Our target was Immunity protein 22 from Bacillales, or possibly one domain of it: MRNVVTVWGTTLQSADELADFLTPVYDEDGEVIPSGFLTASGLEWVDEDFFEVHEVQDAEARADFFMYLENEYAMNATLDRKEWPEKLTEEIGKYPHVILLYGNESRYGPINEKLFDLTEGGQEKDSPLVLLAKLVFETEER

We started from this 93-residue minibinder: SQEEMQRRAVRALLEAADREEAPTEEMMHGFADAMGVSEVSHMLIVDRLRRIGETPPEARLEEVMEFLEKIGPMQREFARVYEEVAAEFRAER

Folding the sequences together gives this model.
Amino acid sequence: MRNVVTVWGTTLQSADELADFLTPVYDEDGEVIPSGFLTASGLEWVDEDFFEVHEVQDAEARADFFMYLENEYAMNATLDRKEWPEKLTEEIGKYPHVILLYGNESRYGPINEKLFDLTEGGQEKDSPLVLLAKLVFETEER
Amino acid sequence: SQEEMQRRAVRALLEAADREEAPTEEMMHGFADAMGVSEVSHMLIVDRLRRIGETPPEARLEEVMEFLEKIGPMQREFARVYEEVAAEFRAER
Repeated sequence: MRNVVTVWGTTLQSADELADFLTPVYDEDGEVIPSGFLTASGLEWVDEDFFEVHEVQDAEARADFFMYLENEYAMNATLDRKEWPEKLTEEIGKYPHVILLYGNESRYGPINEKLFDLTEGGQEKDSPLVLLAKLVFETEER
Repeated sequence: SQEEMQRRAVRALLEAADREEAPTEEMMHGFADAMGVSEVSHMLIVDRLRRIGETPPEARLEEVMEFLEKIGPMQREFARVYEEVAAEFRAER
């Protein structure tokens, strides 16, 4: 089963701004207003239950984040850390926070499957959101 | 230990939902604390649990279980903790 974790750098500083950025709002008719994340990423829909946010501004926090990413998302992967996108390893320190969004191709209920279609480097200028990495890895289907 | 805190927090959420009660602020923050996440992720977890508390009372147990099951693909250690607590919980019902 293929899995993906997308790593997004953000210039948003405050926890309140970030939480609002990731959270959809519903109008008085019950219709969803796309979150700032959906607008900036160009995704039509995500399951927001698969968001994580990590602080990465200082070197110790970055080292902890890289260990976390390796241990939780690359543990059984064929993906060596040295094969991670250069953009991730060299540019992550420019951002106070990163956003993770997980997805998979489970035949029993895929999660955020459109993440596999994302292409790195196609970001709009002045976007609050930059795709730093799309890490694809395989796990056993259960 | 973190595992013990996670077990207690999961149990509290399941038991409250089974009684058709909304999670309290203490329960929501206690669970997010047990997960040991960043401030923003803590806020997202609390917001999600608060929304579960706004669902019809009879749907809350399923909503809590579905939310907790979504963490498993992201965190394998928590997946084991949840599976054990959920099994014990179902056996007691």

The site took in the target's helix around Ala15 and Ala19, a strand carrying Val53, an acidic loop around Asp49, and the aromatic residues Phe50, Tyr73 and Tyr102. The binder faced it mainly with helices 3 and 4. Every structure here was computed, and every verdict on binding was a prediction rather than a measurement. Each mutant was compared with the baseline, the best design up to that point.

We began with M74I, whose predicted effect was much weaker binding. The binder's Met74, in helix 4, had rested against the target's Phe50, Glu52, Tyr73 and Tyr102. Isoleucine lost Phe50, perhaps because a shorter, branched side chain fitted these rings less well than flexible methionine.

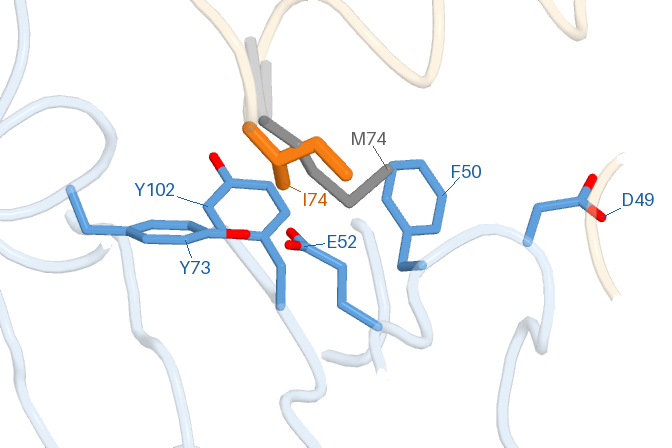
M74I is shown with the target's Phe50, Glu52, Tyr73 and Tyr102, with the old side chain in gray, the new one in orange and target residues in blue. Here and below, any dashes link polar atoms that lie close in one sampled model; only those that persist from model to model count as bonds in the text.

D47K brought a large predicted gain in affinity. The binder's Asp47, in helix 3, had made no lasting contact, whereas lysine formed a salt bridge with the target's Asp20. A long, positive side chain plausibly suited this acidic neighbor better than a short, negative one. This mutant became the baseline.

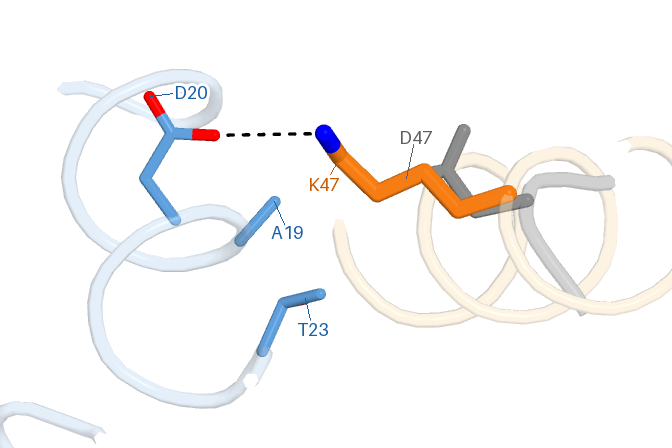
D47K is shown with the target's Ala19, Asp20 and Thr23.

With M74I on this new baseline, there was reason to expect far weaker binding again. This time isoleucine kept Phe50 but lost Tyr102, and its backbone hydrogen-bonded to the target's Tyr68. In both backgrounds it gave up an aromatic partner, suggesting that it could not span the patch as methionine did.

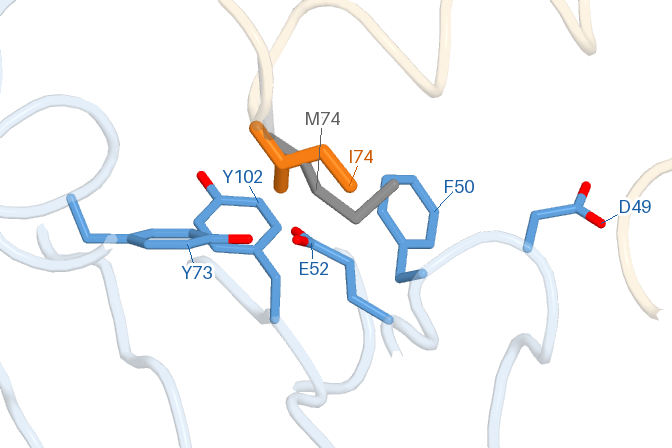
M74I is shown with the target's Phe50, Glu52, Tyr73 and Tyr102.

When the binder underwent K47H, the complex was predicted to form much less readily. Histidine, shorter and mostly uncharged, lost the salt bridge to the target's Asp20. The binder's Val40 and Met43 also came away from the target's Ala19, and a new contact between the binder's Arg76 and the target's Met75 evidently did not compensate.

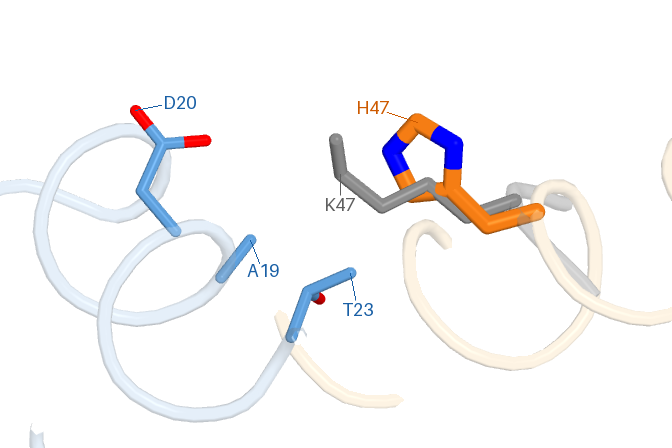
K47H is shown with the target's Ala19, Asp20 and Thr23.

For H29E, computed affinity was similar to the baseline's. Neither residue at this helix 2 position engaged the target, which probably explained why the added charge mattered so little. We kept histidine.

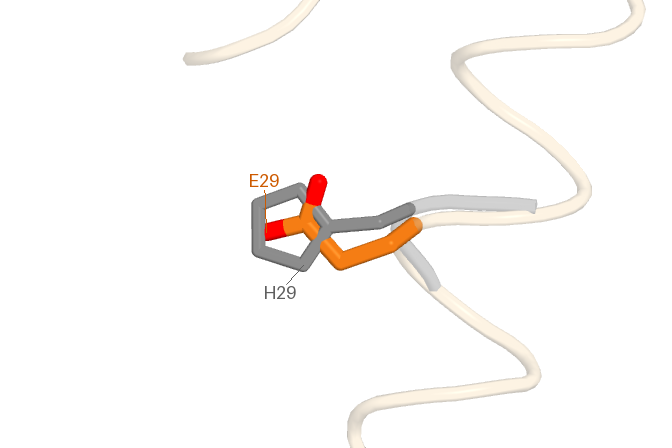
H29E is shown with no target residue near enough to draw.

M43Q was predicted to leave binding neither stronger nor weaker. Met43, in helix 3, had lain against the target's Ala15, Asp16 and Ala19. Glutamine kept Ala19, lost Ala15 and hydrogen-bonded to Asp16, apparently an even trade of packing for a polar contact. Methionine stayed.

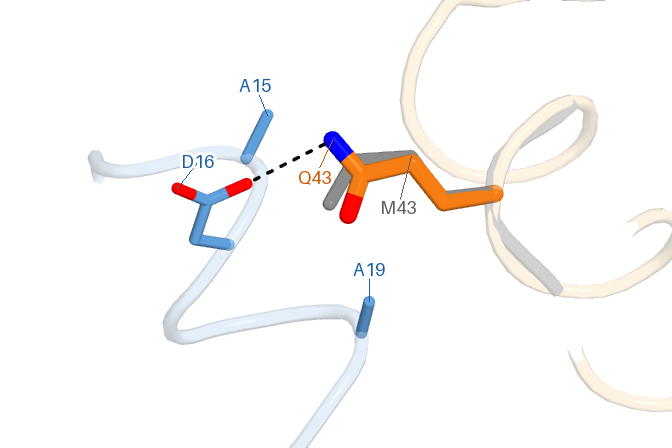
M43Q is shown with the target's Ala15, Asp16 and Ala19.

R76Q produced a large loss of predicted affinity. Arg76, in helix 5, had touched the target's Ala74 and used its own backbone to hydrogen-bond to the target's Glu72. Glutamine held neither contact. Since it had the same backbone atoms to offer, the side chain may have influenced how this part of the binder sat.

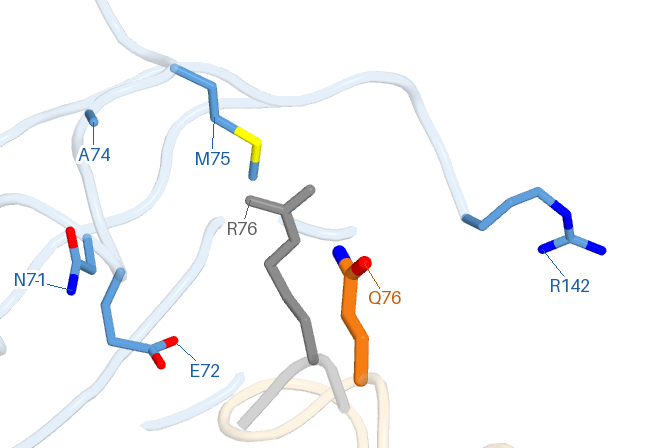
R76Q is shown with the target's Asn71, Glu72, Ala74 and Met75.

We had reason to expect much weaker binding from L44I. Leu44, in helix 3, had nestled against the target's Ala19 and Leu22; with isoleucine, the complex could not be modelled with confidence. The two residues are isomers, so shape was the probable issue, with isoleucine branching closer to the backbone.

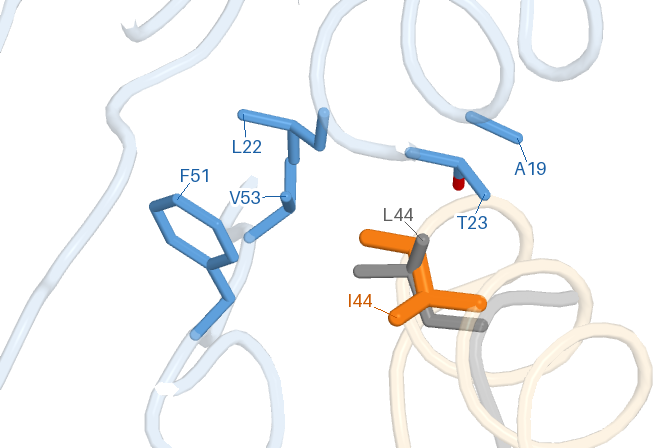
L44I is shown with the target's Ala19, Leu22 and Val53.

With S38L, the complex was expected to form far less readily. Ser38, in the loop before helix 3, had hydrogen-bonded to the backbone of the target's Val53. Leucine has no hydroxyl and is bulkier, and either difference could have hurt. No reliable binding pose emerged to tell us which.

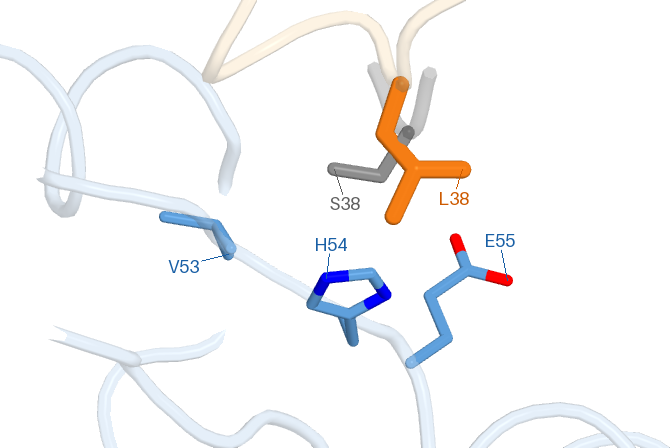
S38L is shown with the target's Val53, His54 and Glu55.

E77L had much lower computed affinity than the baseline. Glutamate and leucine at this helix 5 position both only grazed the target's Glu72, so the contacts did not explain the drop.

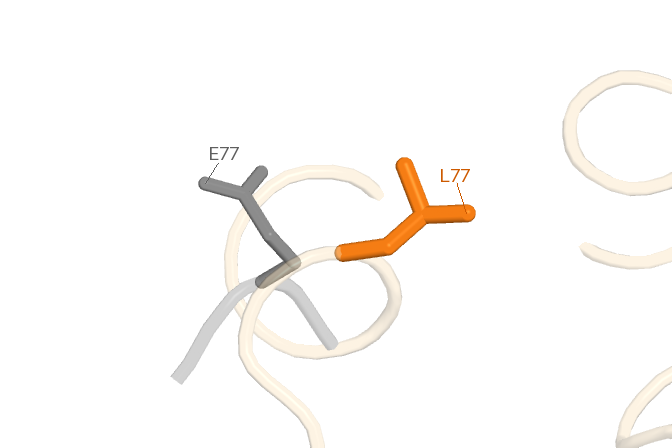
E77L is shown with no target residue within drawing range.

The predicted effect of P73Q was stronger binding. Pro73, in helix 4, had leaned on the target's Tyr102, while glutamine lay against Phe50 instead. That new packing may have helped, as may replacing a proline within a helix. This mutant became the baseline, carrying both D47K and P73Q.

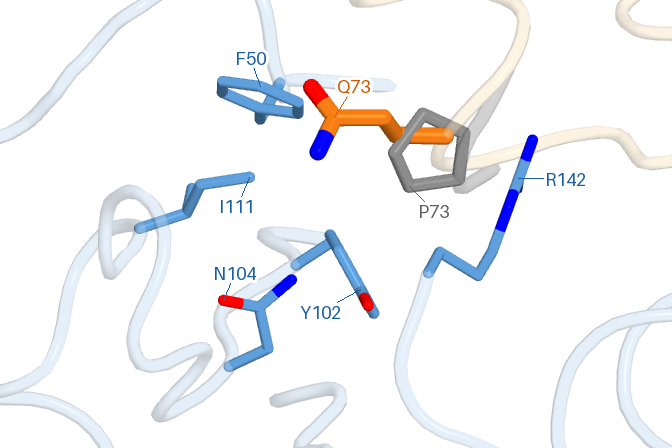
P73Q is shown with the target's Phe50, Tyr102 and Asn104.

V40Q gave a steep predicted loss of affinity. Val40, in helix 3, had sat among the target's Ala15, Leu18, Ala19 and Val53. The mutant could not be placed confidently on the target, presumably because this nonpolar hollow was a poor home for a longer, polar side chain.

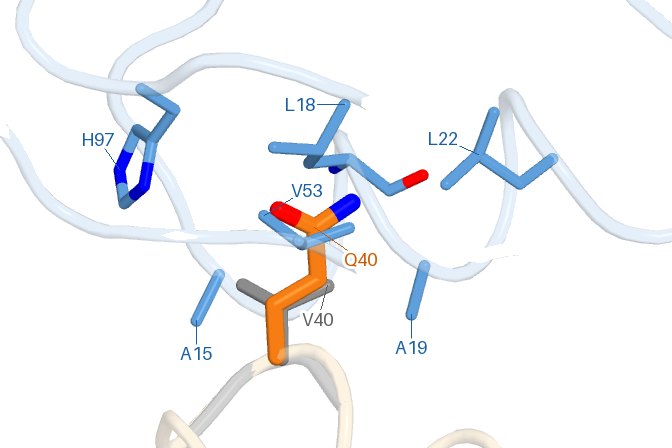
V40Q, laid onto the earlier design's pose, is shown with the target's Ala15, Leu18, Ala19 and Val53.

For F67V, we could expect binding to weaken greatly. The ring of Phe67, in helix 4, had pressed against the target's Asp49, while valine made no persistent contact. It was probably too short to reach that loop.

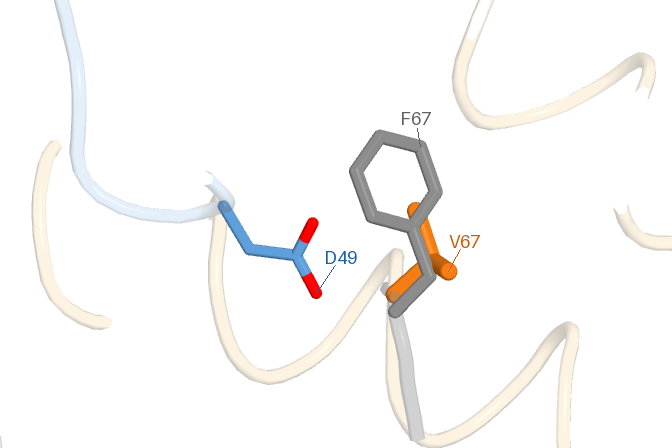
F67V is shown with the target's Asp49.

After K47A, the complex was predicted to form less readily. Alanine could not make the salt bridge to the target's Asp20. With aspartate, histidine and alanine all faring worse than lysine here, that charge pair looked like the source of the benefit.

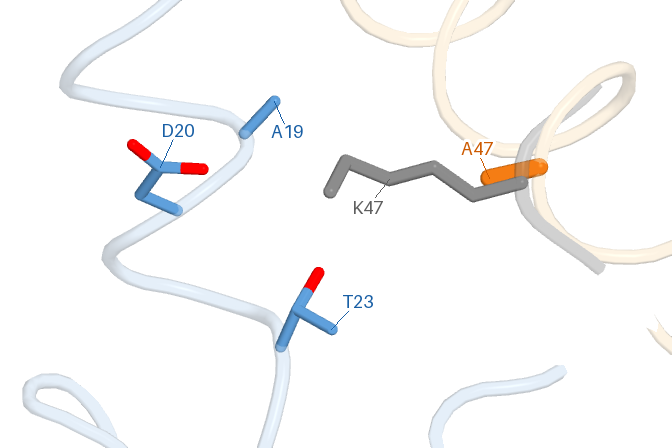
K47A is shown with the target's Ala19, Asp20 and Thr23.

R76F matched the baseline closely in computed affinity. In this baseline, Arg76 hydrogen-bonded to the backbone of the target's Asn71. Phenylalanine instead lay against the target's Glu72 and hydrogen-bonded to it through the binder's backbone. Given the earlier glutamine result, staying in contact seemed to matter more than positive charge. We retained arginine.

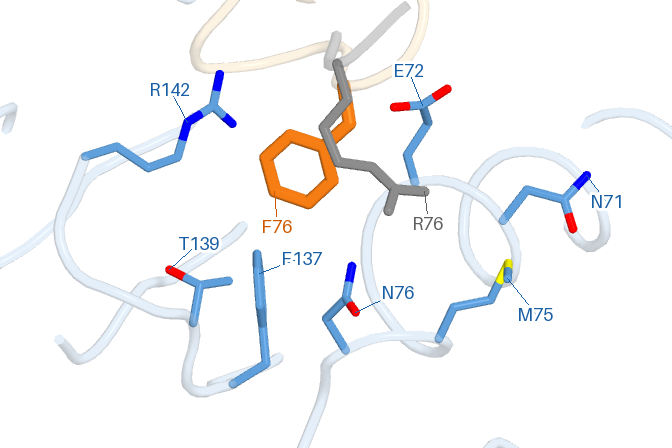
R76F is shown with the target's Asn71, Glu72 and Met75.

E39Q made little difference to predicted binding. Glu39, in helix 3, had touched the target's Ala15 while sitting near the like-charged Glu55. Glutamine kept that packing and removed the charge, so the repulsion had apparently cost little. The baseline stood.

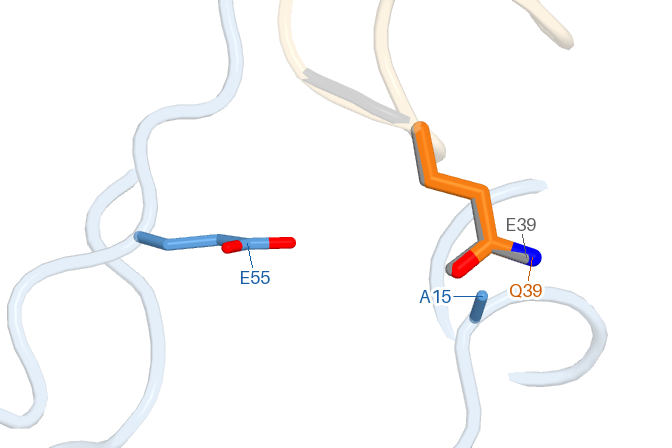
E39Q is shown with the target's Ala15 and Glu55.

The best design overall carried D47K and P73Q. It had a confidently modelled interface and was predicted to bind far better than the starting design: SQEEMQRRAVRALLEAADREEAPTEEMMHGFADAMGVSEVSHMLIVKRLRRIGETPPEARLEEVMEFLEKIGQMQREFARVYEEVAAEFRAER

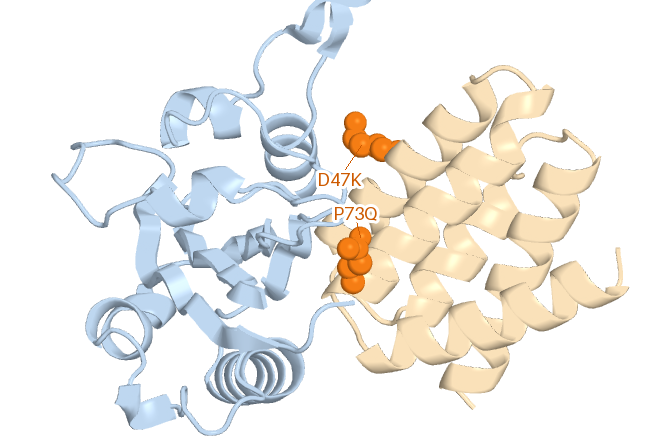
The whole final complex is shown with the target in pale blue, the binder in pale orange and the side chains that differ from the start as orange spheres.

So what did this target want? The predictions favored compact, nonpolar packing against its Ala19 helix, from valine at binder position 40 and leucine at 44. They favored serine at 38 for the target's Val53 backbone and lysine at 47 for its Asp20. In helix 4, they preferred phenylalanine at 67 against the target's Asp49, with glutamine at 73 and flexible methionine at 74 against its aromatic patch. Position 76 did well with arginine or phenylalanine, while 29, 39 and 43 tolerated the changes tried.

The binder's Arg48, Arg51 and Lys70 also formed salt bridges with the target's acidic stretch from Asp47 to Asp49, and its Ser41 hydrogen-bonded to the Val53 backbone, though none was tested by mutation. The predictions argued against isoleucine at 44 or 74, glutamine at 40 or 76, leucine at 38 or 77, a short side chain at 67, and giving up the positive charge at 47.